User: The target is a fatty acid-binding protein-like sequence from Haliotis: MEKFIGKWQTQPKLTENFDAFADKMGVEPARREIYKNMDAVYTFSMDGKTLVGGMETKGFKQDVRFELGVPVSYKSFDGANMTSCITMKDGRFFETNKMEREGTTREWTTERYIEGGFMVGVQTKDGVSMKIKLKKL

The starting binder is this nanobody: QVQLVEYGGGSVQAGGYLRLSCVASGSNIENYIMGWYRQAPGKERELVASILSSGYTIYADSVKGRFTISRDNAKNTVYLQMNSLKPEDTAVYYCAAESLLFGFPPYWGQGTQVTVSS

A model of the two together, with the target as the first chain:
């Protein structure tokens, strides 16, 4: 738990298997450059038993409060309905995620762990995984 | 739902200029990534320029220094100023409203033709 607390900067150049995962998520090649070059800072903190996960990018910030094993629903700033459930086992987070907007639904899982000074996220949809890395600030 | 309509396409000679506009309805564009894409005959669609809600801009290398994207949230409109046009800029130009969330489909306009002759 404590290993995840802090601020974490995305490292887009270290992402593995982006294009295959983008295919599964329905993102055509022409649209991928926006996402391959976006920088973000993710934050993780605790407020008692409540966990707080945040994302910040240029001109935007959103935090989500959750408890382990308890599904959380929230609306993203662009109107998507988000549902996530996050559990922890053997020092790793396991997340189920669902995103829904105007009849489009996307579901994926994320496993998060600490390795070599990075927070590693493995996002999986339909057996295809993308690995992302974030460096502690 | 966001509906997008492009205006300002046409034919010009090389070295000329055009200004495209994209008028949105149905939703406010202020929280979307707005973008211009183009597709020439026989080629894949490519990103030309995008502008985030924060005002941050991204340009394809082929148009840097020649094209400028801007937005006017009060008019629910995004613009593409195209200067120093070249024959290779000939394409159908599409406006898109994109989510910051990866994997969510964009809203597309119907496109407007730009033709640049030698």

Where do they meet?

Expert: The nanobody's CDR3 loop reaches between the target's helices and strands. Binder Phe102 sits among hydrophobic helix residues, while binder Glu98 forms a salt bridge with target Arg31. Numbering is sequential along each chain, with no antibody scheme. Every structure and binding outcome here is a computed prediction rather than a measurement.

User: In the first round, what's the predicted binding outcome of I33W with P106D?

Expert: A large reduction. Originally, Ile33 in CDR1 rests against target Ile34, and Pro106 in CDR3 against target Arg31. The variant has no reliable bound structure, and neither mutation can be singled out from this pair.

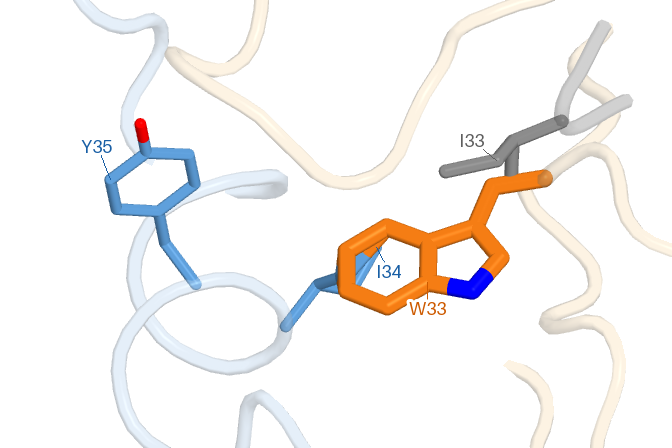
I33W, with the old side chain gray, the new one orange, and target Ile34 and Tyr35 blue. In every panel, a dashed line is a polar contact in that particular model; the discussion ignores those that don't recur across predictions.

User: Is P106D alone a help, a hindrance, or neither?

Expert: A severe hindrance to predicted binding. Aspartate might seem a good partner for target Arg31, yet no convincing complex emerges. The proline ring probably supplies packing and loop rigidity that a charge cannot replace.

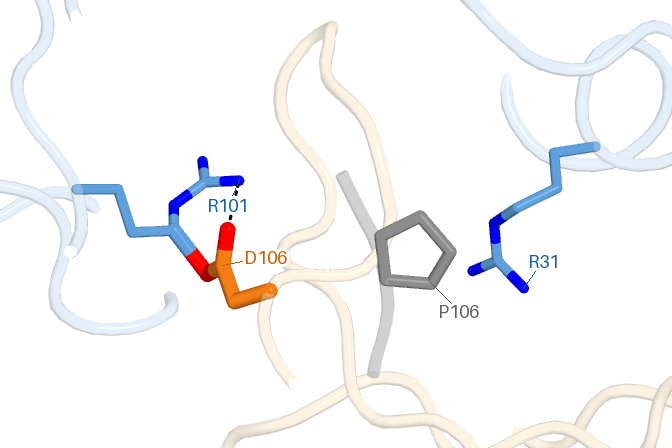
P106D beside target Arg31 and Arg101.

User: With G103E and P106W, does the binder become less sticky?

Expert: Yes, it is predicted to be far less sticky. Binder Gly103 hydrogen-bonds through its backbone to target Arg106, and binder Pro106 touches target Arg31. Enlarging both may crowd or distort the loop, though the variant's placement is uncertain.

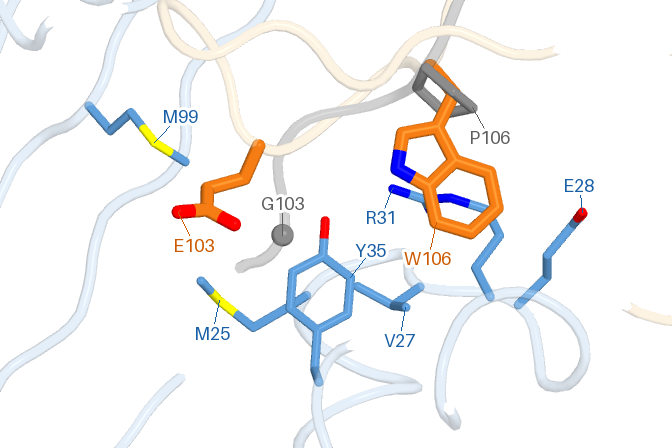
G103E and P106W laid onto the earlier pose, near target Met25, Arg31, Tyr35 and Met99.

User: Rate N31L with E98R as positive, negative, or null for affinity.

Expert: Strongly negative, by prediction. Asn31 in CDR1 lies against target Phe77, and binder Glu98 pairs with target Arg31. The new contacts are unresolved. Arginine facing arginine could repel, but this round cannot separate the two mutations.

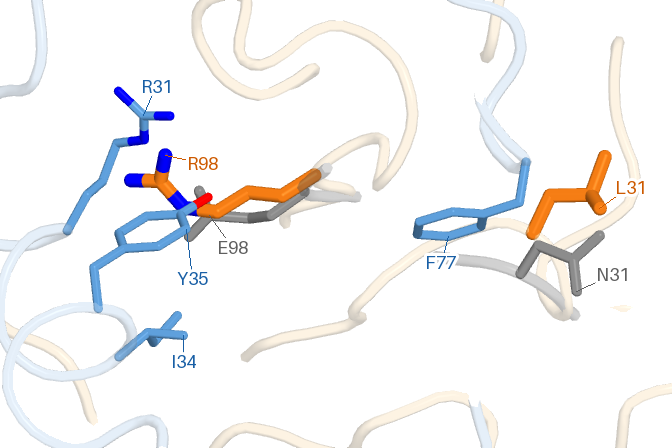
N31L and E98R laid onto the earlier pose, with target Arg31, Ile34, Tyr35 and Phe77.

User: Does F102I show enhanced affinity over the incumbent, the best design so far?

Expert: No, predicted affinity is comparable. Binder Phe102 touches target Phe18, Phe21, Ala22, Met25, Val27 and Tyr35. Isoleucine keeps only Phe18, Val27 and Tyr35, and binder Arg45 loses its salt bridge to target Glu28. A smaller hydrophobic side chain apparently suffices. The starting design remains the incumbent.

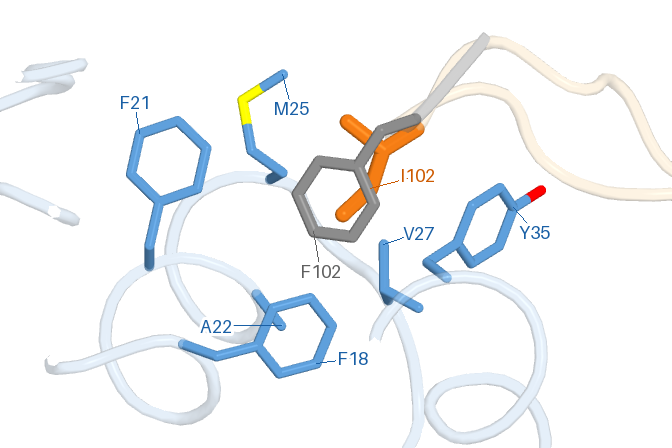
F102I among target Phe18, Phe21, Ala22, Met25, Val27 and Tyr35.

User: Describe the change in predicted affinity from S99W.

Expert: Predicted affinity falls sharply. Ser99 in CDR3 hydrogen-bonds to target Asp78 and, through its backbone, to target Tyr35. The variant cannot be placed reliably, perhaps because tryptophan removes the hydroxyl and overfills a small polar space.

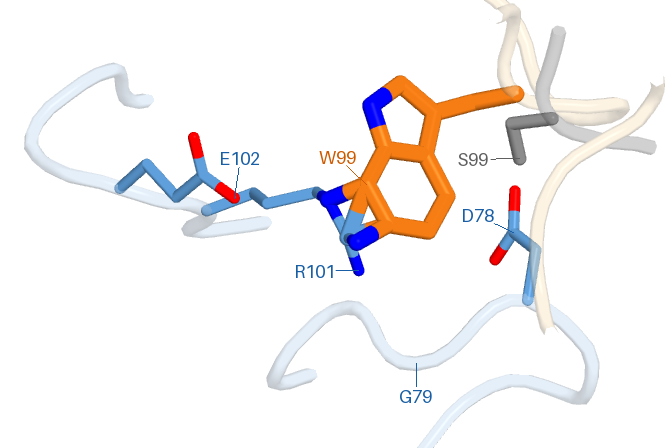
S99W near target Asp78, Gly79, Arg101 and Glu102.

User: What's the binding outcome of G103D with F104Q?

Expert: A large predicted reduction. Binder Gly103 bonds to target Arg106, while binder Phe104 lies against target Met99 and Arg101, its backbone bonding to target Arg31. No dependable complex results. Losing glycine's flexibility or phenylalanine's hydrophobic surface could each be responsible.

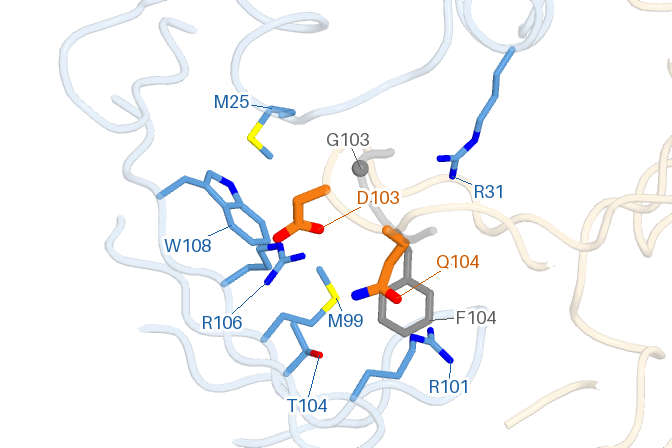
G103D and F104Q with target Arg31, Met99, Arg101 and Arg106.

User: Your verdict on E98F: help, hindrance, or neither?

Expert: A major hindrance to modelled binding. Phenylalanine cannot reproduce the glutamate's salt bridge with target Arg31, which plausibly explains why the variant finds no clear binding position.

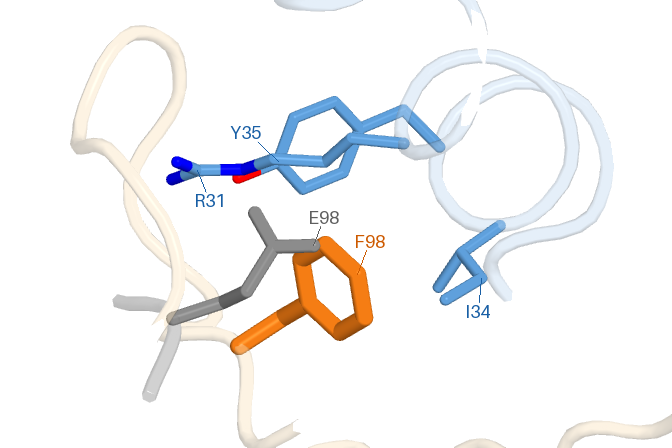
E98F beside target Arg31, Ile34 and Tyr35.

User: Does S50L make the binder less sticky?

Expert: Yes, much less, in the prediction. Ser50 in CDR2 sits against target Ile34. Leucine would suit that neighbour chemically but may be too bulky here; there is no trustworthy structure to confirm this.

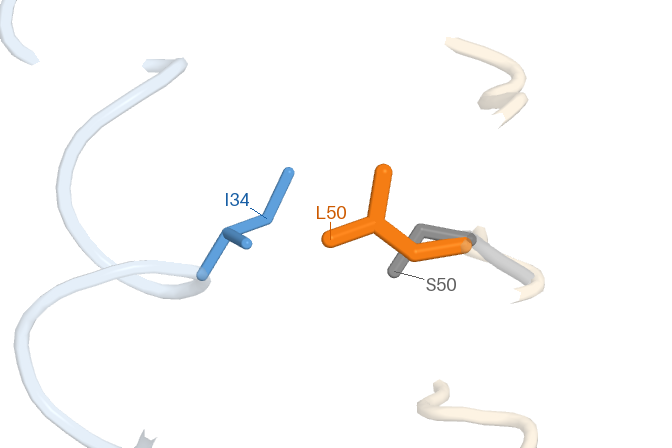
S50L laid onto the earlier pose, next to target Ile34.

User: Rate S54D with L101R: positive, negative, or null?

Expert: Positive for predicted affinity, so both mutations enter the incumbent. Binder Ser54 hydrogen-bonds to the backbone of target Lys58, whereas aspartate only grazes that lysine, and binder Ser53 takes over the bond. At binder position 101, arginine trades leucine's contacts with target Asp78 and Met99 for target Phe77.

Elsewhere, binder Glu98 gains a hydrogen bond to target Tyr35, and binder Ser99 settles against target Asp78. Binder Tyr56 leaves target Lys58, and binder Tyr107 loses its bond to target Glu102. These mixed changes do not clearly explain the gain, and neither mutation can take sole credit.

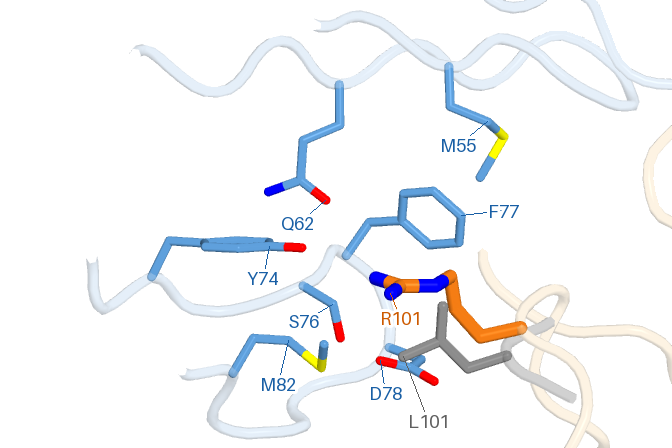
L101R with target Tyr74, Phe77, Asp78 and Met82.

User: Does E98Q show enhanced affinity over this incumbent?

Expert: No, predicted affinity is greatly diminished. Binder Glu98 bridges to target Arg31, touches target Ile34 and bonds to target Tyr35. Glutamine has nearly the same shape, yet yields no reliable complex, suggesting that the negative charge matters.

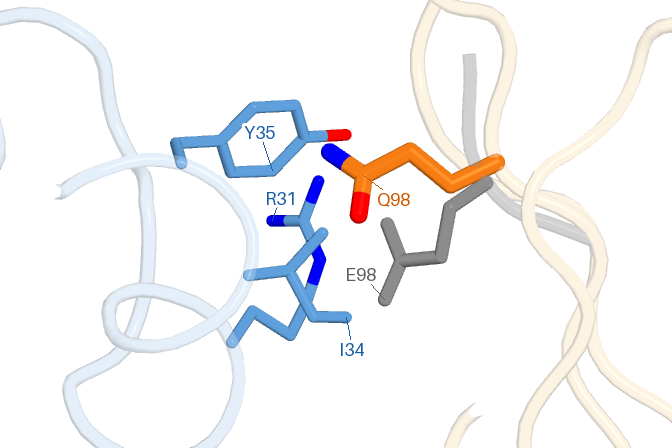
E98Q laid onto the earlier pose, with target Arg31, Ile34 and Tyr35.

User: Describe the change in predicted affinity from F104L.

Expert: Predicted affinity rises, and the mutation is carried forward. Leucine keeps the backbone bond to target Arg31 and the contact with target Met99, while exchanging target Ala80 for target Arg101. The binder's own Arg101 shifts from target Phe77 to Met99. Binder Leu100 gains contact with target Met38, and binder Tyr107 recovers its bond to target Glu102, although binder Tyr32 leaves target Asp78. A smaller, still hydrophobic side chain may let the loop seat better.

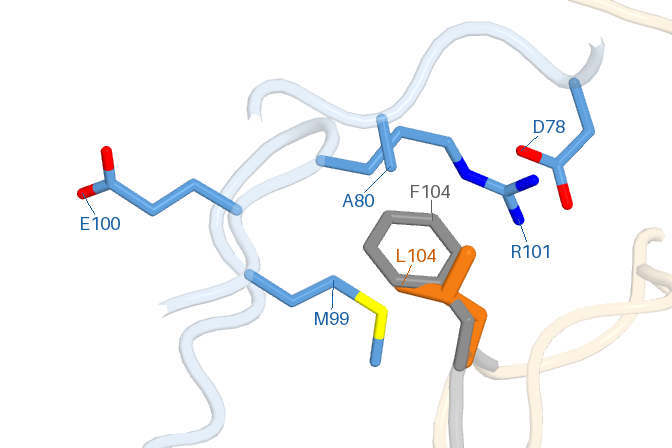
F104L near target Ala80, Met99 and Arg101.

User: What's the binding outcome of F102I on this background?

Expert: No meaningful predicted shift, so the incumbent keeps Phe102. Isoleucine retains target Phe18, Ala22, Val27 and Tyr35 but misses Phe21 and Met25. Again, the pocket seems not to require an aromatic ring.

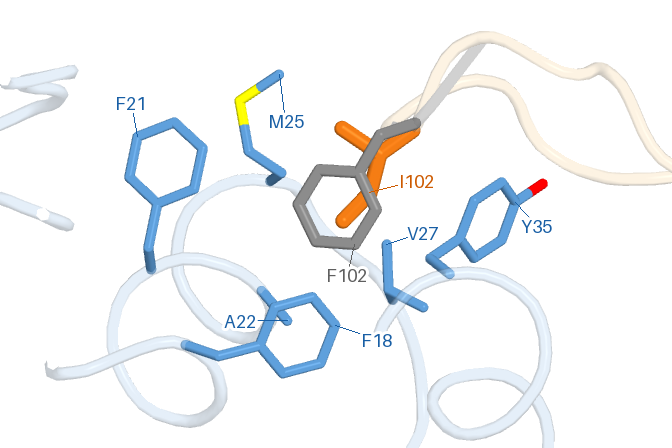
F102I surrounded by target Phe18, Phe21, Ala22, Met25, Val27 and Tyr35.

User: Is L52Y a help, a hindrance, or neither?

Expert: A help to predicted binding, and it joins the incumbent. Leu52 in CDR2 touches only target Lys58. Tyrosine keeps that contact, reaches target Ile34 and Met38, and hydrogen-bonds to the Ile34 backbone. Binder Tyr32 also returns to target Asp78. The ring and hydroxyl apparently outweigh two losses: binder Ser50's contact with target Ile34 and binder Ser53's bond to target Lys58.

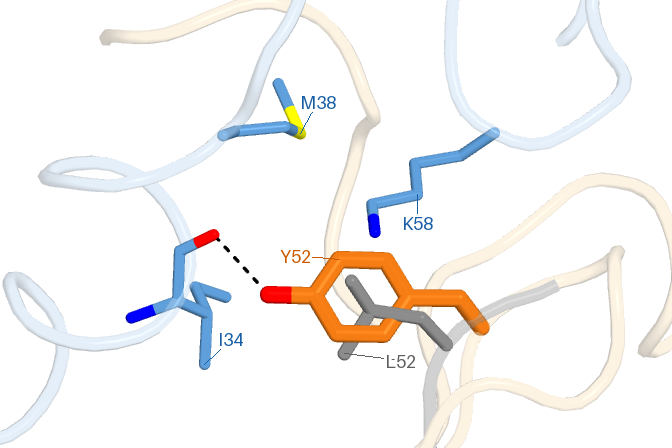
L52Y with target Ile34, Met38 and Lys58.

User: With E98L, does the binder become less sticky?

Expert: Yes, predicted binding is far weaker. Binder Glu98 lies against target Arg31 and Ile34 and forms a salt bridge with the arginine. Leucine offers packing without charge, and the variant has no credible placement, so packing alone appears insufficient.

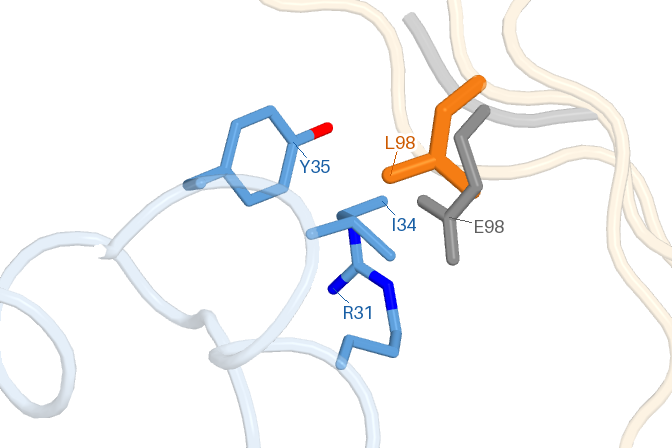
E98L laid onto the earlier pose, beside target Arg31, Ile34 and Tyr35.

User: Which design is best overall?

Expert: The one carrying L52Y, S54D, L101R and F104L. Its predicted binding is far better than the starting design's, and its interface is modelled with confidence.

Its sequence is: QVQLVEYGGGSVQAGGYLRLSCVASGSNIENYIMGWYRQAPGKERELVASIYSDGYTIYADSVKGRFTISRDNAKNTVYLQMNSLKPEDTAVYYCAAESLRFGLPPYWGQGTQVTVSS

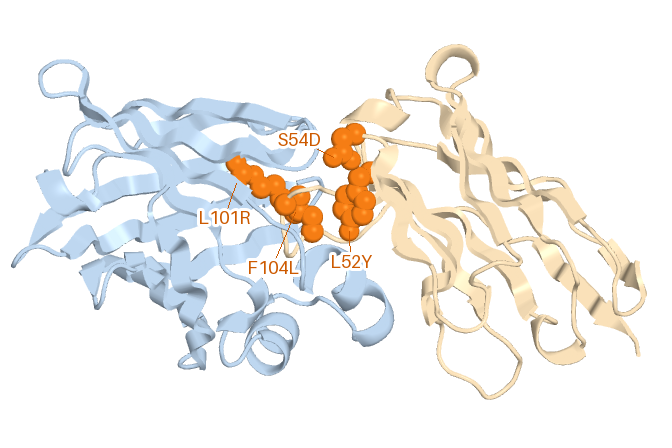
The final complex, with the target pale blue, the binder pale orange and the mutated side chains as orange spheres.

User: What does this target want from a binder?

Expert: The predictions favor a CDR3 that combines a charge pair with hydrophobic packing. Keep binder Glu98 opposite target Arg31, since glutamine, leucine and phenylalanine all fare far worse. Binder position 102 accepts phenylalanine or isoleucine in the helical pocket, and position 104 prefers leucine to phenylalanine beside target Met99.

In CDR2, the predictions favor Tyr52, which spans target Ile34, Met38 and Lys58. Binder Asp54 and Arg101 are supported only as a pair. In the final design, the aspartate touches target Lys58, while the arginine bonds to target Tyr74 and lies against target Met82 and Met99.

Keep binder Ser50 and Ser99 small, and retain binder Pro106. Binder Gly103 is probably worth keeping too, though it changes only alongside other mutations. The predictions argue against adding bulk at those serines, and against assuming that an acidic side chain helps simply because a target arginine is nearby.